# Mutating a minibinder against a Novosphingobium DUF4262 protein

The target is a DUF4262 domain-containing protein from Novosphingobium, and the sequence used may represent just one of its domains. Its site is largely helical, with aromatic and aliphatic side chains lying near an arginine and the chain's N-terminus.

Target sequence: MTERHGQVLDLVTEHGYCAMLISDPDSDEPDWGYSVGFPKSLGQGEVIVFGLSDDVHRHMICEVFAKCQGAGLRLTDGVRIDGLLQGFDVIARKVHVSNIHTDHLRFAMWCSLFMCHQPLTEVYQLVWPSAATGLFPWDSGCHPDVIALQPALYQPRLNS

Starting binder, 82 residues: MSNYKIVAEEKDEDGDTVYYAQDREDPSKRYEIDEFIIYYLRKLIEEDGKSPEDLSEDFDKLKPFGVDEDIGKVVVEHIKNR

The two are predicted to dock like this:
Amino acid sequence: MTERHGQVLDLVTEHGYCAMLISDPDSDEPDWGYSVGFPKSLGQGEVIVFGLSDDVHRHMICEVFAKCQGAGLRLTDGVRIDGLLQGFDVIARKVHVSNIHTDHLRFAMWCSLFMCHQPLTEVYQLVWPSAATGLFPWDSGCHPDVIALQPALYQPRLNS
Amino acid sequence: MSNYKIVAEEKDEDGDTVYYAQDREDPSKRYEIDEFIIYYLRKLIEEDGKSPEDLSEDFDKLKPFGVDEDIGKVVVEHIKNR
Repeated sequence: MTERHGQVLDLVTEHGYCAMLISDPDSDEPDWGYSVGFPKSLGQGEVIVFGLSDDVHRHMICEVFAKCQGAGLRLTDGVRIDGLLQGFDVIARKVHVSNIHTDHLRFAMWCSLFMCHQPLTEVYQLVWPSAATGLFPWDSGCHPDVIALQPALYQPRLNS
Repeated sequence: MSNYKIVAEEKDEDGDTVYYAQDREDPSKRYEIDEFIIYYLRKLIEEDGKSPEDLSEDFDKLKPFGVDEDIGKVVVEHIKNR
């Protein structure tokens, strides 16, 4: 556990970020991935993504880092990001402060406190659309599976 | 004042360690502690030179990790007694 924290810090120092990939076969919750270190390395918020494979999550996080670092991407609520998924734009949505919680973002929260001496306050959820229709979870008619795979962290936390 | 102490337990073959704040008189009354809490407070005291008595604001920053001032003081006592 302490060794794991040190490994995360080493990756942030050496590569600018660490991608945390979370899956729990005993849970009905979708798999997710999130970045650790974007505030320190880029001066930008962290990113989180749900409902895809570990390899796709890692790729998307890596591409967002590269675009912020070298292509002028600024993470803001509602920004469209091309090139993360073949054939589809992704929309970043600012995570509501009530959803910046150790359930989803533990190492990012720790890293912000340890390396930046500030609580984590800026996180963006990368929201992907239905491949069949191009509809996002907030669009009328979006397939229920696409909605269920992507908890809406950009809305206030319920039942907390 | 504290009725709790910090206990470390290895939970699997990979040597993962889980920490608890455990009641001194009833071992079944315990709360899991994120090891980050112990590491961070040790750093503040041993590396950054903060007085253990001056950690009130730091305990506030740890609240999102499930640590109140009482648990924070138990951890600090553990650090001082090692």

All structures and outcomes described here were predicted by a model, and none was measured. Each candidate was made from, and compared with, the best design so far, called the current lead.

## D34N

Asp34, in a binder loop just before the first helix, formed a salt bridge with the target's Arg106. With asparagine in its place, the candidate scored far below the starting design and could not be placed reliably on the target. Asparagine has a similar shape but no charge, which suggests that the ion pair helped anchor the binder.

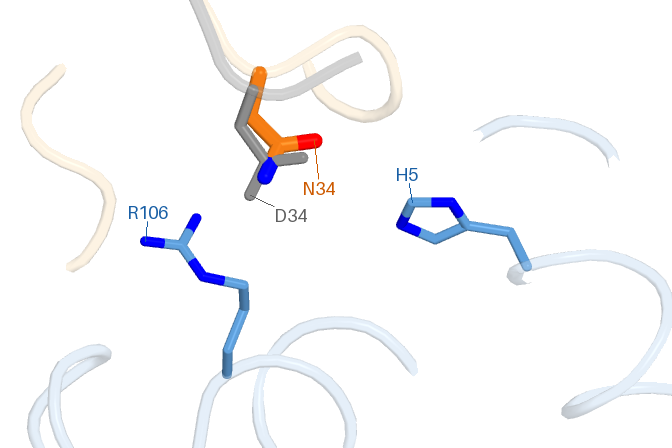
D34N is shown near the target's His5 and Arg106, with the old side chain gray, the new one orange and target residues blue. Dashes in these pictures mark polar contacts in a single prediction; only those that persist from model to model count as bonds in the text.

## Y39I

Tyr39, on the binder's first helix, lay against the target's Thr2, Trp110 and Phe114. Changing it to isoleucine left the score about level, and the starting design remained the lead. Ile39 met the target's Met1 instead. Elsewhere, binder Pro64 gained contact with target Met109, and binder Glu35 lost its hydrogen bond to target His5. The tyrosine ring appeared to be dispensable.

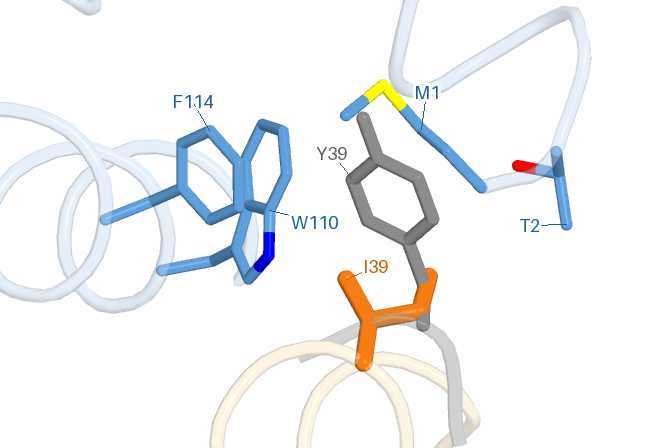
Y39I is shown with the target's Met1, Thr2, Trp110 and Phe114.

## F36M and Y40W

Two residues of the first helix changed together. Phe36 had touched the target's His5, Trp110 and Leu113, and Tyr40 its Phe114. The modelled interface improved, and this candidate became the current lead.

Met36 contacted His5, Trp110 and Phe114, while Trp40 spread across Trp110, Leu113 and Phe114. The binder's Asp34 and Ile37 also reached Trp110, the former with a hydrogen bond, although Glu35 lost contact with His5. A flexible methionine beside a broad indole may fit this hydrophobic patch more closely, but neither mutation can be credited alone.

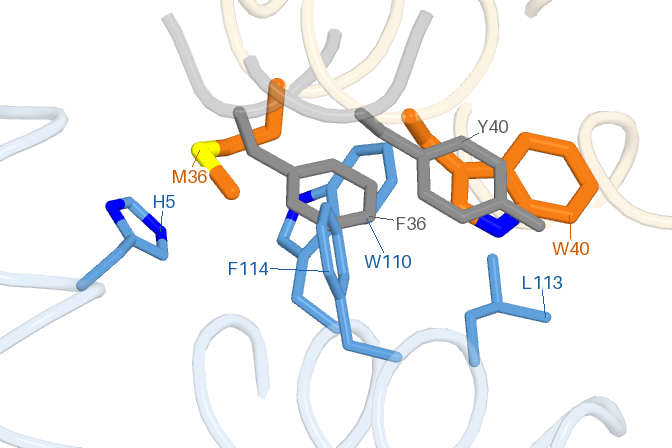
F36M and Y40W are shown with the target's His5, Trp110, Leu113 and Phe114.

## D34S

Binder Asp34, now engaging both Arg106 and Trp110 of the target, was changed to serine. The candidate was far inferior by the score, and the model settled on no dependable binding arrangement. Serine, like asparagine, is polar but neutral, again pointing to a need for the carboxylate.

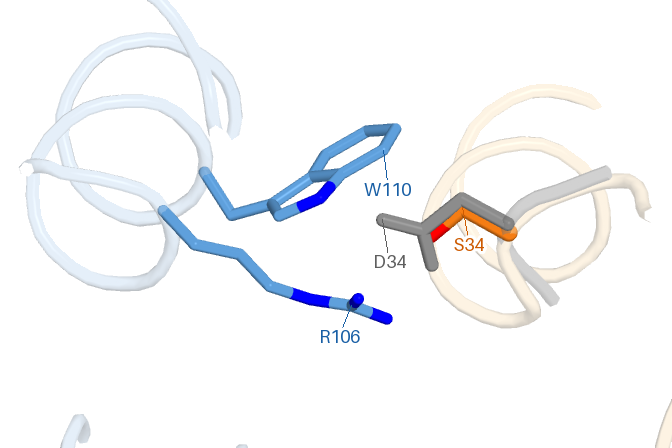
D34S is shown overlaid on the earlier design's pose, with the target's Arg106 and Trp110.

## E35D

Glu35, at the start of the binder's first helix, rested against the target's Met1. Shortening it to aspartate made the modelled interface deteriorate sharply. Asp35 only grazed Met1 and Thr2. Since the charge was retained, the loss may reflect shorter reach toward the target's N-terminus.

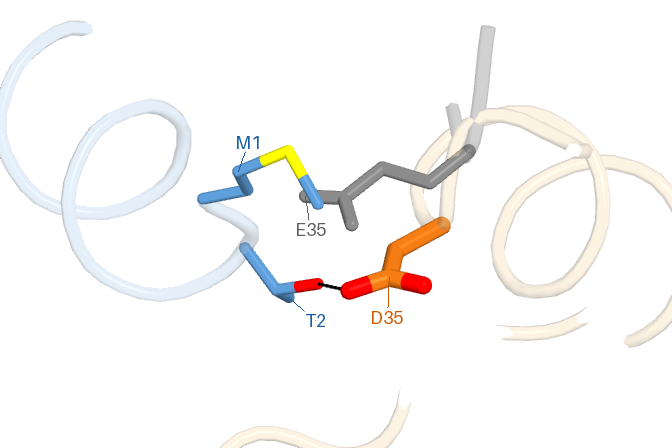
E35D is shown with the target's Met1 and Thr2.

## P64H and F65V

In a loop after the binder's second helix, Pro64 brushed the target's Thr102 and Met109, while Phe65 nestled among Thr102, Met109, Trp110 and Leu113. The histidine and valine pair scored far below the current lead. No trustworthy complex emerged. Losing either the proline's rigidity or the aromatic ring could have been responsible.

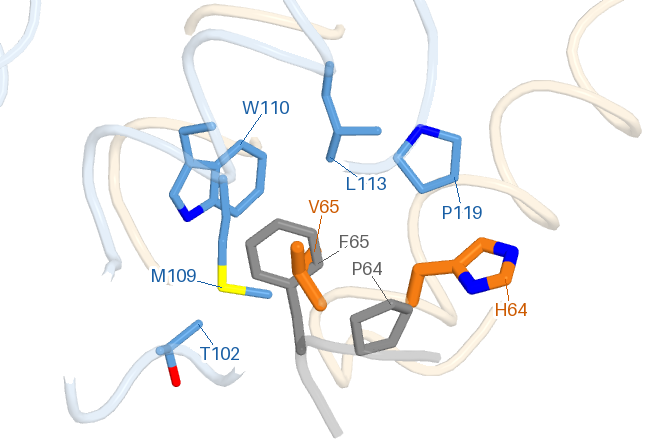
P64H and F65V are shown with the target's Thr102, Met109, Trp110, Leu113 and Pro119.

## M36V

Valine replaced binder Met36, which lay against the target's His5, Trp110 and Phe114. The score fell far below the lead's, and the binder's position became uncertain. Methionine and the original phenylalanine both extend well beyond the backbone, whereas valine was probably too short to fill this space.

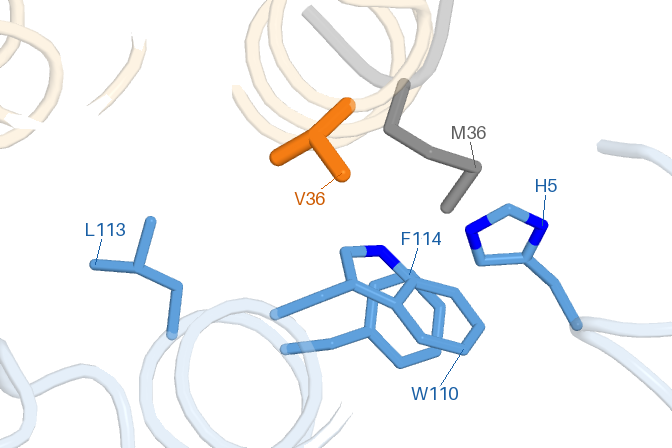
M36V is shown with the target's His5, Trp110, Leu113 and Phe114.

## F65I

Binder Phe65, seated among the target's Thr102, Met109, Trp110 and Leu113, was mutated to isoleucine. By the score, this candidate was greatly inferior. It yielded no convincing docked structure, suggesting that hydrophobicity alone could not substitute for the size and flat face of the ring.

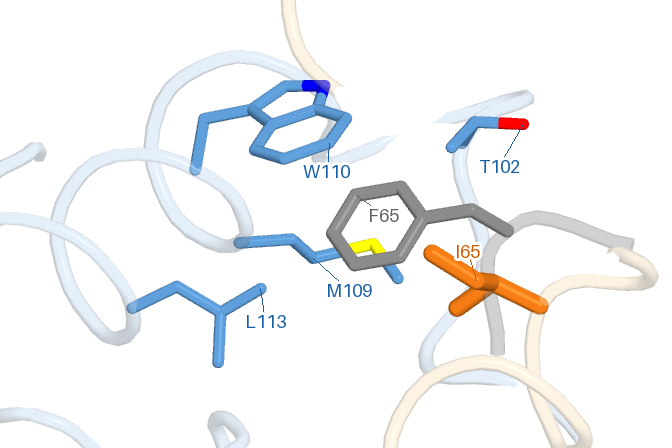
F65I is shown overlaid on the earlier design's pose, with the target's Thr102, Met109, Trp110 and Leu113.

## E35Y

Tyrosine took the place of binder Glu35, which touched the target's Met1. The modelled interface deteriorated greatly. Tyr35 contacted both Met1 and Thr2, while binder Lys43 lost contact with target Phe114. Reach alone was apparently insufficient, and the neutral ring may have shifted the helix.

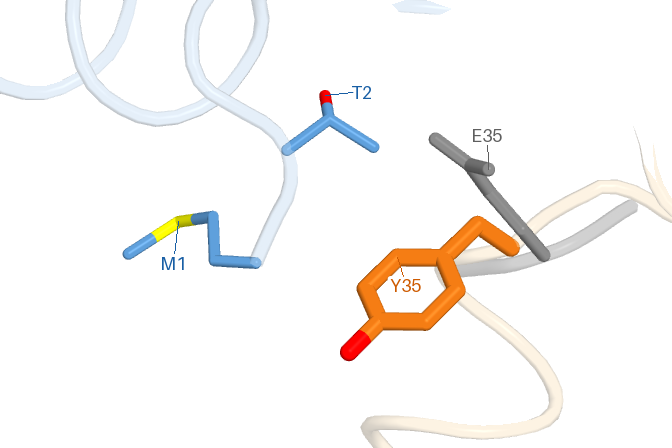
E35Y is shown with the target's Met1 and Thr2.

## F65L

Leucine was substituted for binder Phe65, whose ring contacted the target's Thr102, Met109, Trp110 and Leu113. This candidate scored far below the current lead. Leu65 kept Met109 and Trp110 but lost Thr102 and Leu113. As with isoleucine, a smaller aliphatic group seemed unable to span the patch.

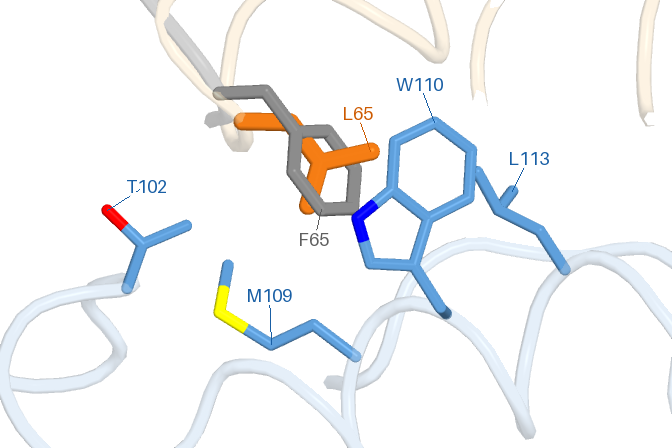
F65L is shown with the target's Thr102, Met109, Trp110 and Leu113.

## I37V

Ile37, on the binder's first helix, leaned on the target's Trp110. Trimming it to valine gave a candidate that was superior by the score, and the mutation was carried forward. Val37 still touched Trp110, so the contacts do not explain the gain.

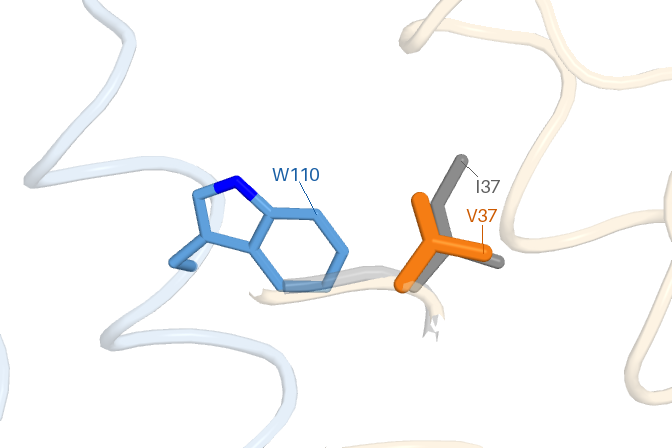
I37V is shown with the target's Trp110.

## E35A

In the current lead, binder Glu35 made only glancing contact with the target's Thr2. With alanine there, the score dropped far below the lead's. Ala35 had no persistent target contact, and binder Asp34 lost its hydrogen bond and packing with Trp110. Binder Tyr39 shifted from Thr2 to Phe114, and binder Asp16 met Thr2. Glutamate's length and charge together may help position this end of the helix, which would fit the aspartate and tyrosine results too.

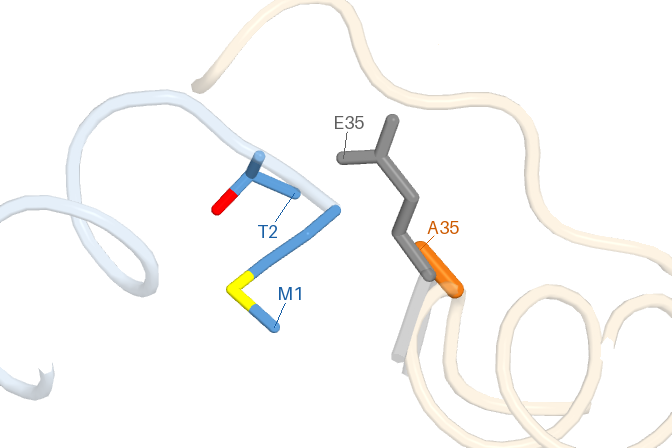
E35A is shown with the target's Met1 and Thr2.

## Y39V

Binder Tyr39, by now resting only on the target's Thr2, was changed to valine. The candidate scored above the current lead and replaced it. Val39 sat against the target's Phe114, so a compact nonpolar group may suit the edge of that ring. Isoleucine had been neutral here, but with different neighbours, so the two are not directly comparable.

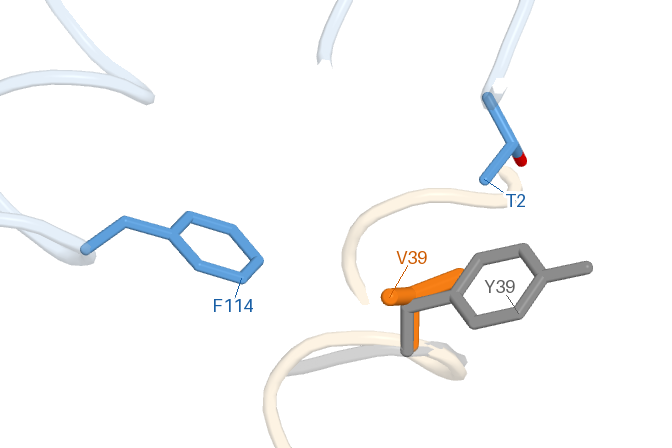
Y39V is shown with the target's Thr2 and Phe114.

## V39R and F65L

Binder Val39, against the target's Phe114, became arginine, and Phe65, against its Thr102, Met109, Trp110 and Leu113, became leucine. The modelled interface deteriorated severely. Arg39 touched Thr2 and Phe114, while Leu65 kept the ring's partners except Thr102. Because F65L alone had already been costly, arginine's own effect remained unknown.

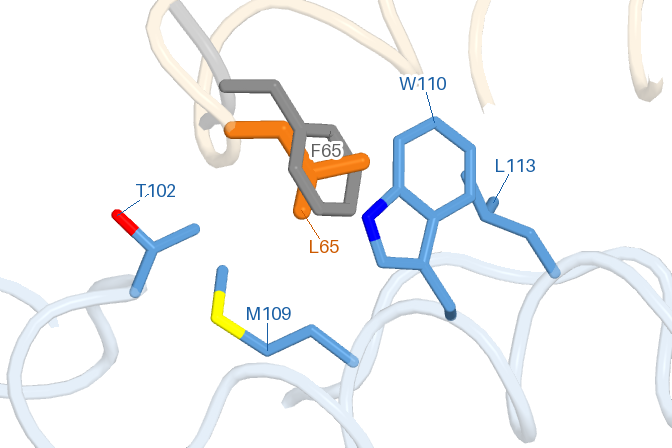
F65L is shown with the target's Thr102, Met109, Trp110 and Leu113.

## P64Y and F65L

Tyrosine replaced binder Pro64, which skimmed the target's Thr102 and Met109, and leucine replaced Phe65, which also reached Trp110 and Leu113. The pair proved far inferior by the score, and the model could not position the binder with confidence. The neighbouring aromatic ring did not compensate for losing Phe65, although the effect of P64Y was not isolated.

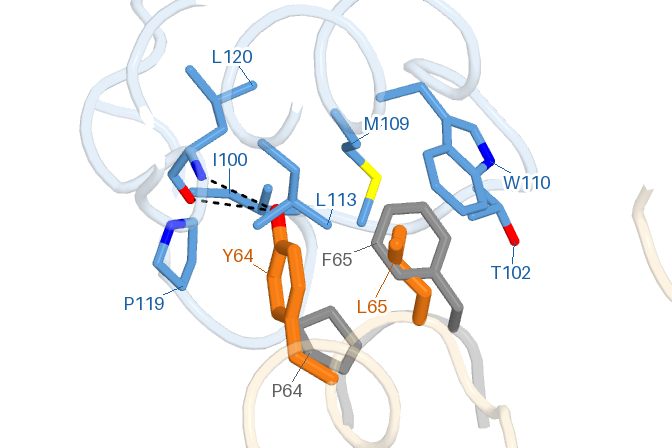
P64Y and F65L are shown with the target's Ile100, Thr102, Met109, Trp110, Leu113, Pro119 and Leu120.

## The resulting design

The best design carried F36M, I37V, Y39V and Y40W. It scored far above the starting binder, and its interface was predicted with confidence.

Final sequence: MSNYKIVAEEKDEDGDTVYYAQDREDPSKRYEIDEMVIVWLRKLIEEDGKSPEDLSEDFDKLKPFGVDEDIGKVVVEHIKNR

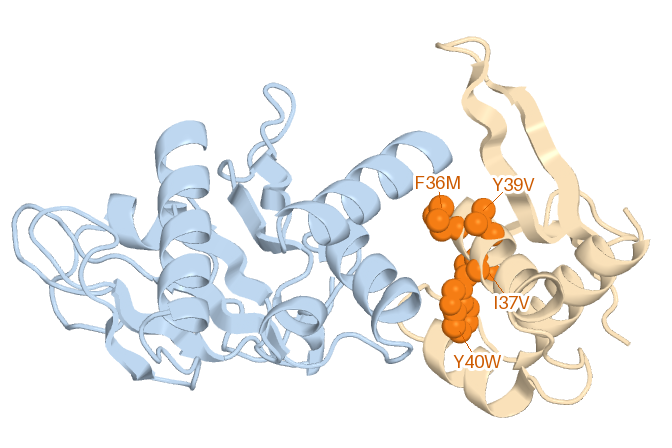
The final complex is shown with the target pale blue, the binder pale orange and side chains that differ from the start as orange spheres.

## What the predictions favor at this site

The predictions favor hydrophobic coverage of the target's Trp110, Leu113 and Phe114. On the binder's first helix, that meant long, flexible Met36 paired with broad Trp40, flanked by compact valines at 37 and 39. From the loop, aromatic Phe65 spanned the target's Thr102, Met109, Trp110 and Leu113.

They also favor two acidic binder residues: Asp34, paired with Arg106 and hydrogen-bonded to Trp110, and Glu35, which in the final model hydrogen-bonded to Thr2. The binder's Lys43, Lys61 and Leu62 added contacts, including a hydrogen bond from Lys61 to the backbone of target His117, but were never varied.

The predictions argue against neutralizing Asp34, shortening or neutralizing Glu35, shrinking position 36 to valine, and exchanging Phe65 for a smaller aliphatic residue.